Scientist: The target is the T9SS type A sorting domain-containing protein from Ignavibacteria bacterium.
Target sequence: MVAIGSPDRFSLAQNYPNPFNPTTTIVYGIPNNGPVTLKVYDNLGREVRTLVNEPKTAGFYTLTFSAPDLSSGVYFYKLESGNFVTVKRMILMK
Starting nanobody, with residues counted straight along the chain: QVQLVESGGGLVQAGGSLRLSCAASGRTSSIGAMGWFRQAPGKEREFVAVVRVSSGRTDYAHSVKGRFTISRDNAKNTVYLQMNSLKPEDTAVYYCAVLVPLSSIEYKFYWGQGTQVTVSS

Predicted starting complex, target first:
């Protein structure tokens, strides 16, 4: 059971809705204060967006990603903090 | 920073009703939304209902729509969940949640320690 305001581990949830058009929600959890990046890549591995690049305090976070300017296709979002790295796949379907 | 206290859980027979309360204290002026999540044994925590502070707009999970009603007392920073027509499937620990906006697109959210709701057949 996660304590009030803090997760017990790093987490990156599957975006919802998925597929999305053009807006989706991404939820992630940070158990310890520290630097965090959350970036979006296309299917060729090119970075197309930086959603988070800043220190975060421990806690759960929800953010809205809107991609009206991107083409339909498969994208990846990567959460990175220290040695923790997790990647999830999302589908933009306009 | 924000302290949450849930109450109102308990044991109730199917078809019955319960009303949950959650009082927020501490740095409450920054709360943008308040809501409820639940976690049944062996399952992931799931969304139940939310109310937005400024607009009063509510949203519900499909499984509870029409049976549960979320409301908020602005003066007391208290959110309520009226649960009617309860089913055994509603048995779970219910968590109050508050969402604190960080930007136009991002919130930090906090959960309480939860209150048990048990619906017997």
């Amino acid at each position: 059971m996660v304590a009030i305001g803090s997760p017990d581990r790093f987490s990156l949830a599957q975006n919802y809705p998925n597929p999305f058009n053009p807006t989706t929600t991404i939820v992630y959890g940070i158990p310890n204060n520290g630097p965090v990046t959350l970036k979006v890549y296309d299917n060729l591995g090119r970075e197309v967006r930086t959603l988070v690049n800043e220190p975060k305090t421990a806690g759960f976070y929800t953010l809205t990603f809107s991609a009206p300017d991107l083409s339909s296709g498969v994208y990846f979002y990567k959460l990175e903090s220290g040695n923790f790295v997790t990647v999830k796949r999302m589908i933009l379907m306009k | 920073q924000v302290q949450l206290v849930e109450s109102g859980g308990g044991l109730v027979q199917a078809g019955g009703s319960l009303r949950l309360s959650c009082a927020a204290s501490g740095r409450t002026s920054s709360i943008g939304a308040m809501g409820w999540f639940r976690q049944a044994p062996g399952k992931e925590r799931e969304f139940v209902a939310v109310v937005r502070v400024s607009s009063g707009r509510t949203d519900y999970a499909h499984s509870v729509k029409g049976r549960f009603t979320i409301s908020r007392d602005n003066a007391k920073n208290t959110v309520y969940l009226q649960m009617n027509s309860l089913k055994p499937e509603d048995t779970a620990v219910y968590y109050c949640a508050v969402l604190v906006p960080l930007s136009s697109i991002e919130y930090k959210f906090y959960w309480g320690q939860g209150t048990q709701v048990t619906v017997s057949s």
Every structure discussed here, and every gain, loss or null result, is a computed estimate rather than a measurement.

Scientist: The first swap is E106D, in the binder's CDR3. Does it compromise recognition of the target?

Colleague: Yes, recognition is predicted to be compromised, by a plain margin. In the parent sequence, E106 forms a salt bridge with the target's K56, hydrogen-bonds to Y28 and packs against L63, all strand residues. It also sits near E54, whose like charge is unfavorable. Aspartate keeps the negative charge but is one carbon shorter, which may suit this spot less well. The model gives no trustworthy pose for D106, so its contacts can't be read. The parent sequence stays as it is.

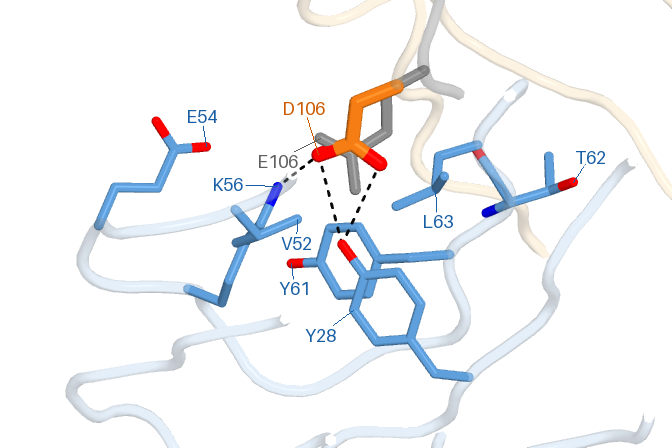
Close-up of E106D, with the old side chain in gray, the new one in orange and the target's Y28, V52, E54, K56, Y61, T62 and L63 in blue. Only one of the repeated predictions is pictured each time, with dashes for its possible hydrogen bonds; the description keeps to bonds found in a majority of the models.

Scientist: Briefly: F109M, also in CDR3, and binding?

Colleague: Predicted to improve it, plainly. F109 lies against the target's V27, F60, Y61 and T62, and its backbone pairs with that of F60. M109 keeps every one of those contacts, so the gain doesn't show at the position itself. Elsewhere, the binder's L4 now pairs backbone to backbone with M1 and touches A3, while E44 forms a salt bridge with K88. Perhaps the slimmer, non-aromatic methionine lets the binder settle more favorably. F109M is carried forward into the parent sequence.

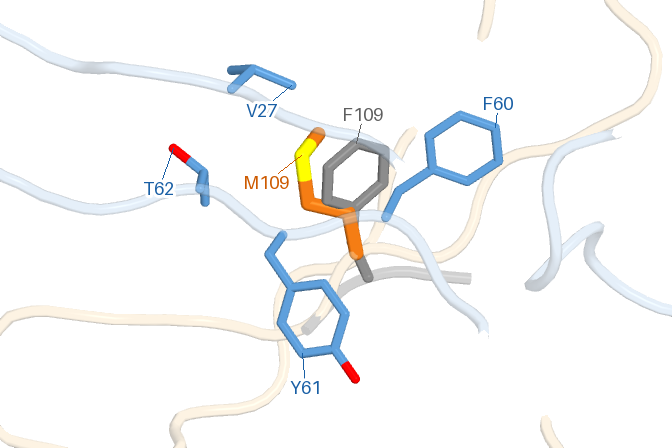
Close-up of F109M beside the target's V27, F60, Y61 and T62.

Scientist: Explain how Y107F changes binding to the target.

Colleague: It is predicted to erode binding, plainly though not drastically. Y107 in CDR3 packs on the target's T62 and shares a backbone-to-backbone hydrogen bond with it. F107 does both as well; the swap removes only the hydroxyl group. The one listed loss is at a neighbor, where the binder's Y110 no longer touches G5. That may contribute, but the contacts at 107 don't account for the drop. The parent sequence keeps Y107.

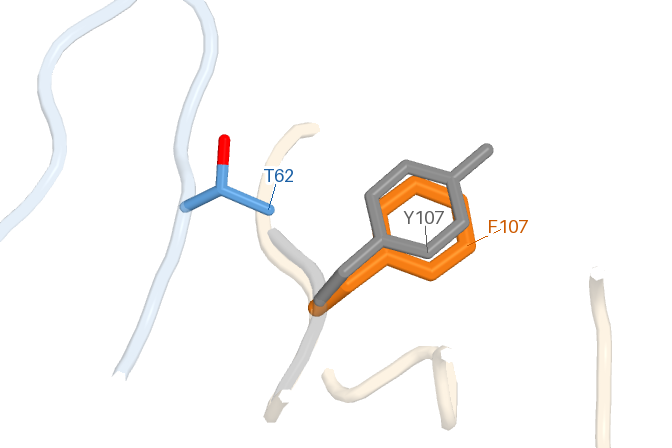
Close-up of Y107F beside the target's T62.

Scientist: I'd like to ask, if I may, whether E106T is bad news for the binder.

Colleague: Yes, bad news by the predictions, and again a plain loss. Threonine is shorter than glutamate and carries no charge, so the salt bridge with the target's K56 goes, along with the hydrogen bond to Y28. T106 makes only slight contact with K56, T62 and L63. Nearby, I105 picks up packing on T64 while Y107 loses its packing on T62. The likely reason is the missing charge, even though the awkward closeness to E54 is relieved too. E106 stays.

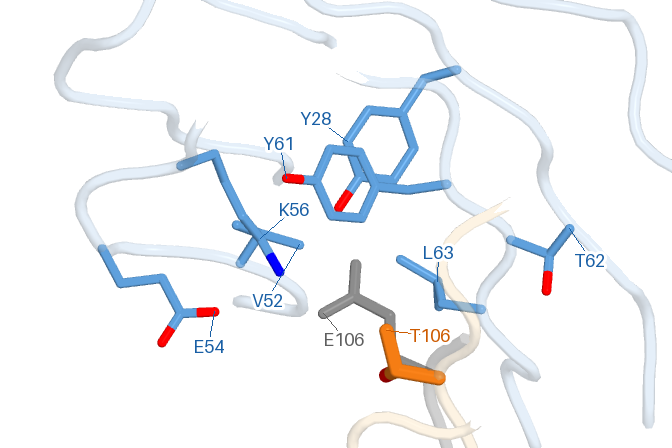
Close-up of E106T beside the target's Y28, V52, E54, K56, Y61, T62 and L63.

Scientist: Is it true that Y107S would leave binding to the target unaffected?

Colleague: Yes, essentially unaffected, as far as the model can tell. Serine is much smaller than tyrosine, and its side chain no longer packs on the target's T62. The backbone pairing with T62 remains, since it doesn't depend on the side chain. Around it, I105 gains packing on L63 and M109 loses packing on Y61, which may roughly balance. With no predicted advantage, S107 isn't adopted.

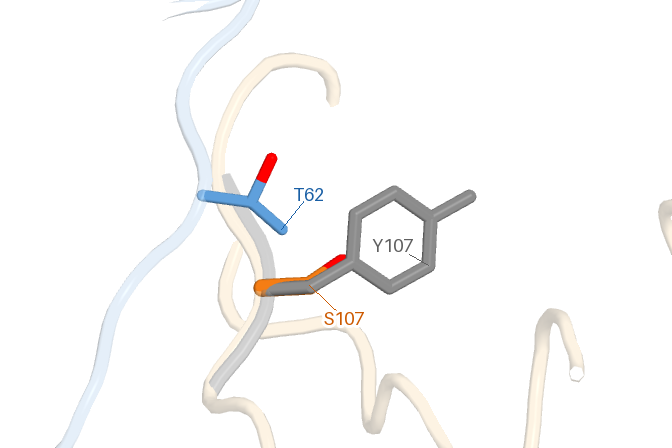
Close-up of Y107S beside the target's T62.

Scientist: Does Y110W, toward the end of CDR3, compromise recognition of the target?

Colleague: No, recognition is predicted to improve, and plainly. Y110 touches only G5, in the loop near the target's N-terminus. W110 reaches A3 and I4 as well as G5. Tryptophan offers a larger aromatic surface, which probably suits this small, mostly nonpolar patch. The swap costs M109 its packing on Y61, but the computed balance is still favorable. Y110W joins F109M in the parent sequence.

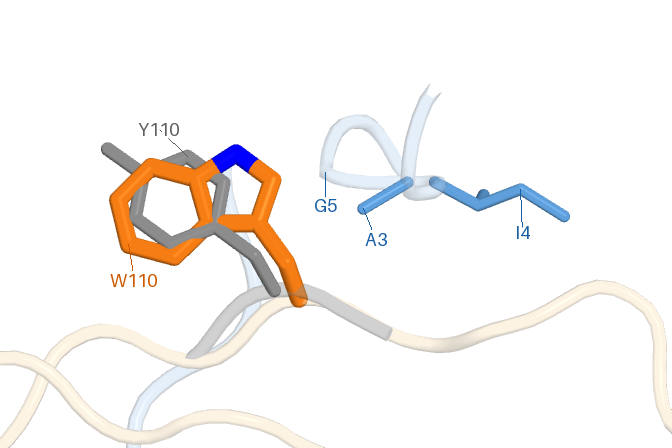
Close-up of Y110W beside the target's A3, I4 and G5.

Scientist: Briefly: L102I and binding?

Colleague: No real effect predicted. L102 in CDR3 packs on the target's Y61, and I102 does the same. The two side chains have the same size and the same greasy character, differing only in where they branch, so a similar result is unsurprising. One contact disappears elsewhere: the backbone of the binder's H62, in the framework, no longer hydrogen-bonds to Y16. That loss doesn't seem to weigh much. The parent sequence keeps L102.

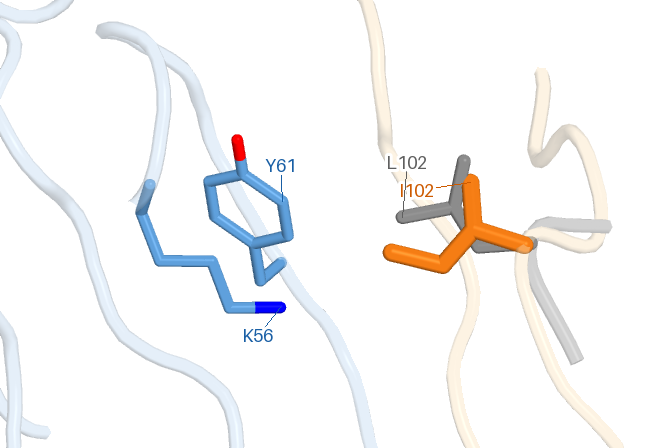
Close-up of L102I beside the target's K56 and Y61.

Scientist: Explain how Y107H changes binding to the target.

Colleague: It leaves predicted binding about as it was. Histidine is smaller than tyrosine and more polar, and it gives up the packing on the target's T62. As with serine, the backbone pairing with T62 survives. The hydrogen bond from H62's backbone to Y16 is also absent here. It looks as though side-chain packing at 107 adds little by itself. Y107 stays in the parent sequence.

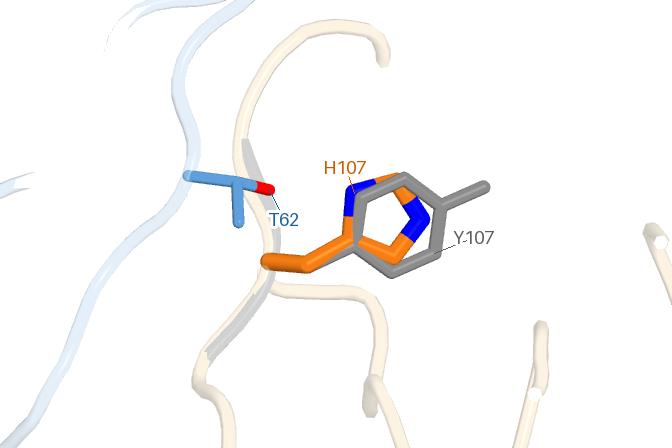
Close-up of Y107H beside the target's T62.

Scientist: Let me ask about L99I, near the start of CDR3: is it bad news for the binder?

Colleague: Yes, very bad news in the predictions; the drop is large. L99 packs on the target's T62 in the parent sequence. Isoleucine has the same size and greasiness, so the difference must lie in its shape, with the branch closer to the backbone. The model offers no reliable pose for I99, so there are no new contacts to explain the fall. L99 is retained.

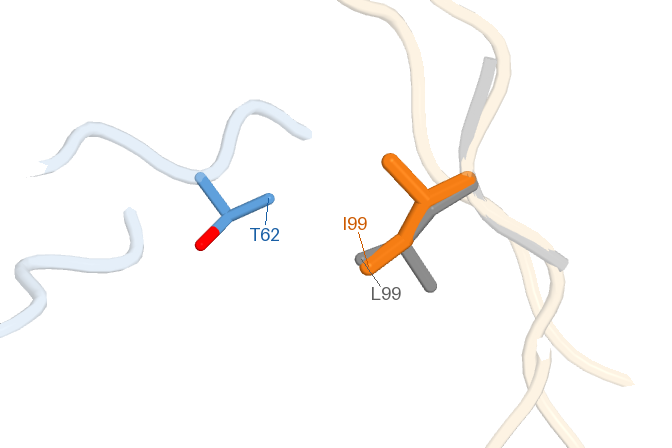
Close-up of L99I, laid onto the earlier design's pose, beside the target's T62.

Scientist: E106D comes up again, now with M109 and W110 in place. Is it true that it would leave binding unaffected?

Colleague: No, binding is predicted to drop, plainly, as it did in the earlier background. This time there is a pose to read, and D106 keeps the whole set: the salt bridge with the target's K56, the hydrogen bond to Y28, the packing on L63 and the uneasy closeness to E54. The contact list therefore doesn't explain the loss. Aspartate's shorter reach may make those contacts less favorable, but that is inference. E106 holds its place.

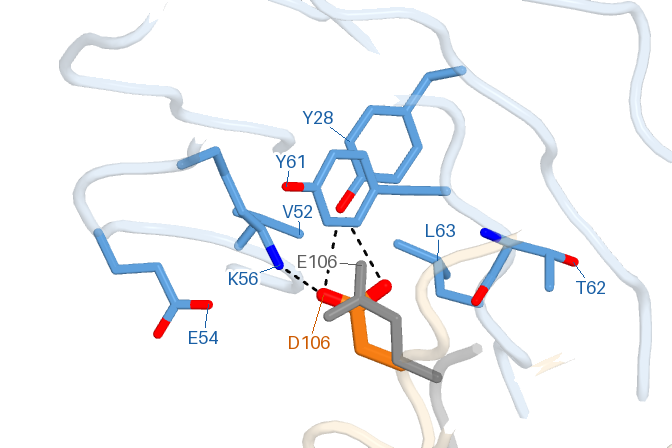
Close-up of E106D in the updated parent sequence, beside the target's Y28, V52, E54, K56, Y61, T62 and L63.

Scientist: Does L99W compromise recognition of the target?

Colleague: Yes, severely, according to the predictions. Tryptophan is far bulkier than leucine, yet W99 has only a faint contact with the target's T62, where L99 packs properly. Other contacts go too: Y107's packing on T62, and the backbone pairings of the binder's V2 with A3 and L4 with M1. The extra bulk probably doesn't fit here. The parent sequence keeps L99.

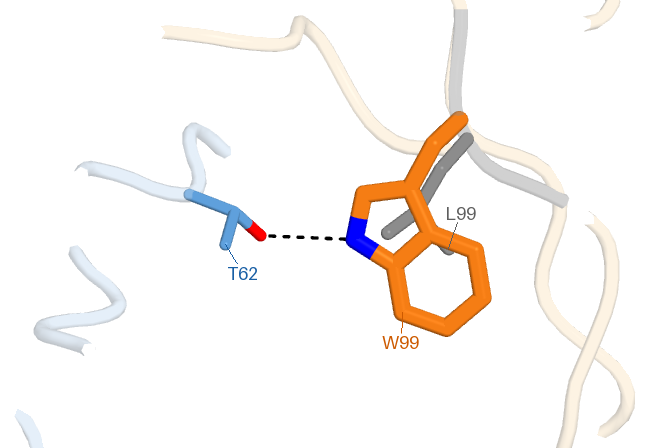
Close-up of L99W beside the target's T62.

Scientist: Briefly: M109F, which restores the starting residue, and binding?

Colleague: Predicted to impair it, plainly, which agrees with the gain seen when F109 became M109. Phenylalanine actually touches more of the target, packing on V27, F60, Y61 and T62, where M109 packs on F60 and T62. Both keep the backbone pairing with F60. What goes missing is at a distance: V2's pairing with A3, L4's with M1, and the salt bridge between E44 and K88. More contact at 109 evidently doesn't guarantee a better computed result. M109 stays.

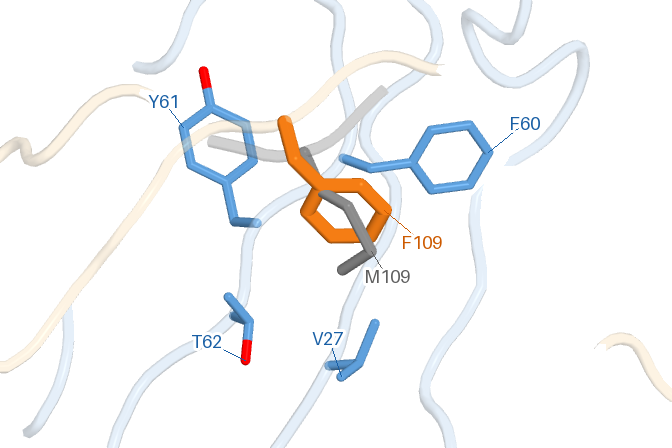
Close-up of M109F beside the target's V27, F60, Y61 and T62.

Scientist: Explain how Y107L changes binding to the target.

Colleague: It is predicted to erode binding badly. Locally that is puzzling, because L107 keeps both the backbone pairing with the target's T62 and the packing on it. The recorded losses are at the binder's N-terminal end, where V2 and L4 give up their pairings with A3 and M1, and L4 its packing on A3. Why leucine at 107 should go with that, the contacts don't say. Y107 remains.

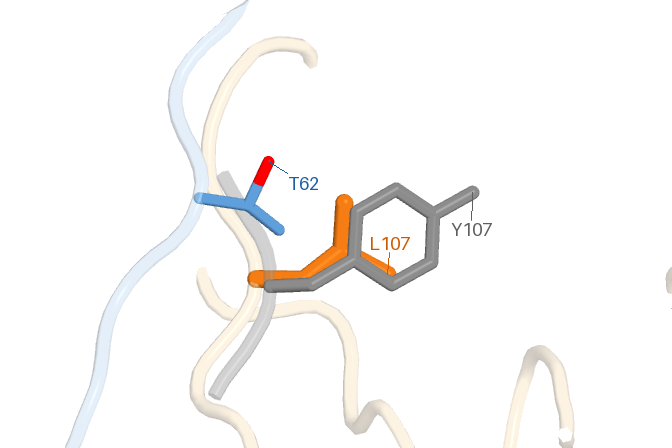
Close-up of Y107L beside the target's T62.

Scientist: I'd also like to ask whether Y107F, back in the newer background, is bad news for the binder.

Colleague: Neither good nor bad; the predicted change is negligible. F107 again packs on the target's T62 and keeps the backbone pairing, and this time no contact is lost elsewhere. In the earlier background the same swap was a plain predicted loss, so its effect seems to depend on the surroundings, and W110 is what differs between the two. Tyrosine's hydroxyl doesn't look essential here. The parent sequence is unchanged.

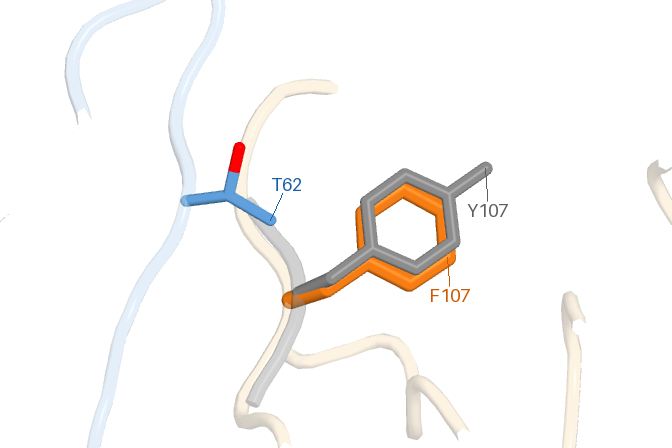
Close-up of Y107F in the updated parent sequence, beside the target's T62.

Scientist: Is it true that K108L, in the middle of CDR3, would leave binding to the target unaffected?

Colleague: No, binding is predicted to drop, and by a lot. K108's side chain hydrogen-bonds to the target's T57 and to the backbone of A58, both in a loop, and packs on Y61. L108 keeps only the packing. Leucine can't hydrogen-bond through its side chain, which likely accounts for much of the loss. V2's pairing with A3, Q3's packing on M1 and W110's packing on A3 vanish as well. K108 stays.

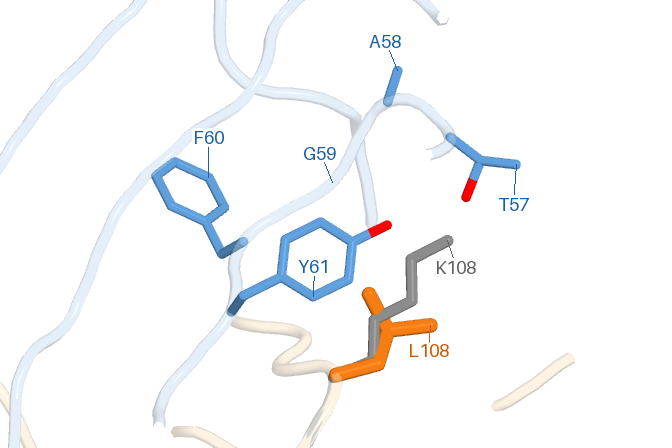
Close-up of K108L beside the target's T57, A58, G59, F60 and Y61.

Scientist: Does M109G compromise recognition of the target?

Colleague: Yes, it is predicted to, plainly. Glycine has no side chain to pack on the target's F60 and T62, so only the backbone pairing with F60 is left. The binder's F37 and A97 move into contact with F60, and V2 with I4, but V2 and L4 lose their pairings with A3 and M1, and L4 its packing on A3. The new contacts apparently don't make up for the missing side chain. M109 is kept.

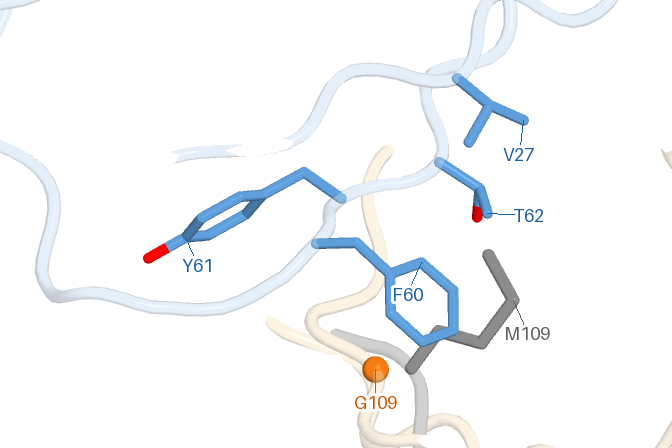
Close-up of M109G beside the target's V27, F60, Y61 and T62.

Scientist: Briefly: E106L and binding?

Colleague: Predicted to impair it, heavily. Leucine is close to glutamate in size but uncharged and greasy. L106 packs on the target's Y61 and L63, yet the salt bridge with K56 and the hydrogen bond to Y28 are gone. That suggests bulk can't stand in for charge here. L4 shifts its packing from A3 to I4, and the pairings of V2 with A3 and L4 with M1 are lost. E106 stays put.

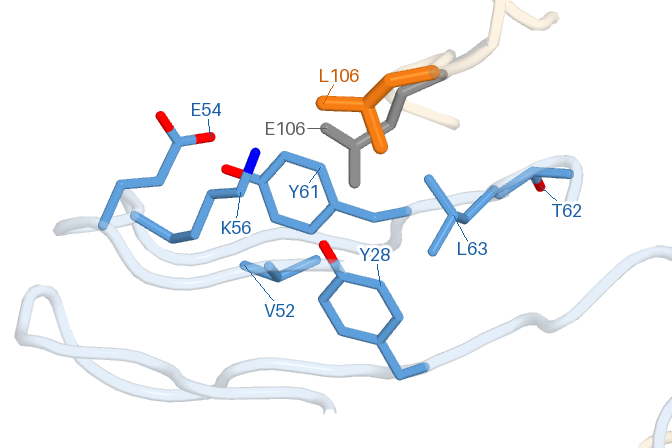
Close-up of E106L beside the target's Y28, V52, E54, K56, Y61, T62 and L63.

Scientist: Explain how M109I changes binding to the target.

Colleague: It leaves predicted binding about as it is. I109 keeps the backbone pairing with the target's F60 and the packing on F60 and T62, and adds Y61. Isoleucine, like methionine, is a mid-sized nonpolar side chain, so it is probably a fair substitute. The additional contact brings no predicted benefit, and the parent sequence keeps M109.

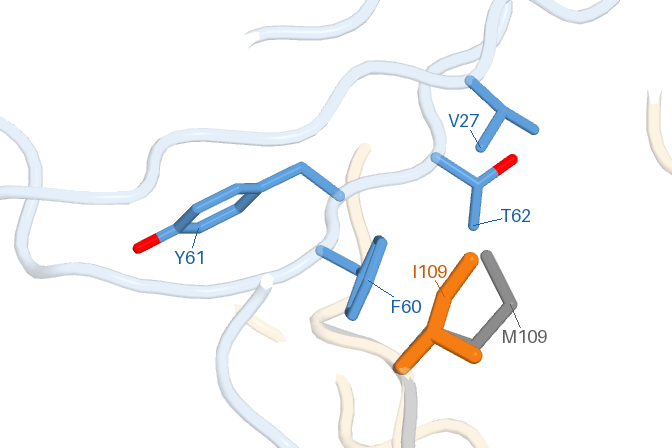
Close-up of M109I beside the target's V27, F60, Y61 and T62.

Scientist: And K108F: is it bad news for the binder?

Colleague: Yes, very bad news by the predictions, much like K108L. F108 packs on the target's G59 and Y61, but it can't replace the side-chain hydrogen bonds to T57 and the backbone of A58. V2 and L4 also lose their pairings with A3 and M1. An aromatic ring seems no better than a greasy chain where lysine's polar end is used. K108 stays.

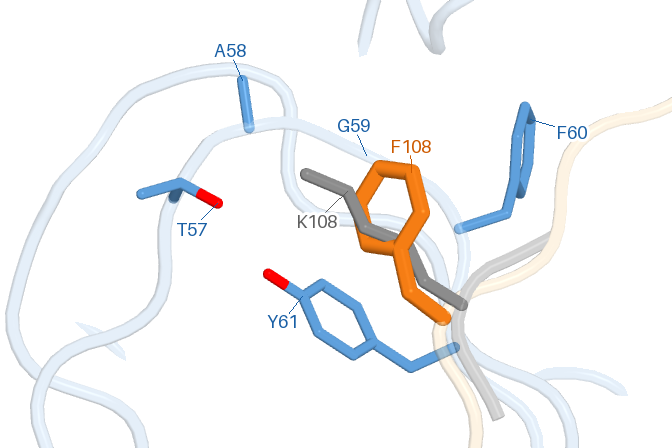
Close-up of K108F beside the target's T57, A58, G59, F60 and Y61.

Scientist: So which sequence stands as the best?

Colleague: The starting nanobody with F109M and Y110W. Its predicted improvement over the start is large, though the modelled interface earns only moderate confidence.
Best design: QVQLVESGGGLVQAGGSLRLSCAASGRTSSIGAMGWFRQAPGKEREFVAVVRVSSGRTDYAHSVKGRFTISRDNAKNTVYLQMNSLKPEDTAVYYCAVLVPLSSIEYKMWWGQGTQVTVSS

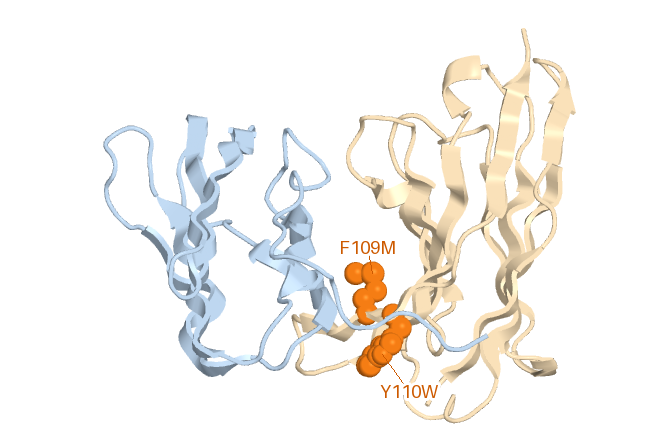
The whole complex, with the target in pale blue, the binder in pale orange and the side chains that differ from the start as orange spheres.

Scientist: What does this target want from a binder, then?

Colleague: The predictions favor a CDR3 that pairs its backbone with the target's strand from F60 to T64, with particular side chains at a few positions. At 106 they favor glutamate, facing K56 and Y28: shortening it to aspartate costs binding in both backgrounds, and uncharged threonine or leucine fails too. At 108 they favor lysine, for its hydrogen bonds to T57 and A58; leucine and phenylalanine both do far worse.

Scientist: And the greasy positions?

Colleague: At 99, keep leucine against T62, since both isoleucine and tryptophan are predicted to be very costly. At 102, leucine and isoleucine serve equally well against Y61. At 109, a mid-sized nonpolar side chain, methionine or isoleucine, is favored over phenylalanine or bare glycine. At 110, tryptophan beats tyrosine against A3, I4 and G5, the only comparison made there.

Scientist: That leaves 107.

Colleague: It is the forgiving one, within limits. Serine, histidine and, in the newer background, phenylalanine match tyrosine, but leucine is strongly disfavored for reasons the contacts don't reveal. One more thing to watch is the binder's N-terminal end, where V2 and L4 pair with A3 and M1. Those pairings vanish in many of the weaker variants, though no swap tests them directly, so they could be a cause or just a symptom. Above all, avoid trading the charged or polar contacts at 106 and 108 for greasy bulk, and don't take a longer contact list as proof of a better binder.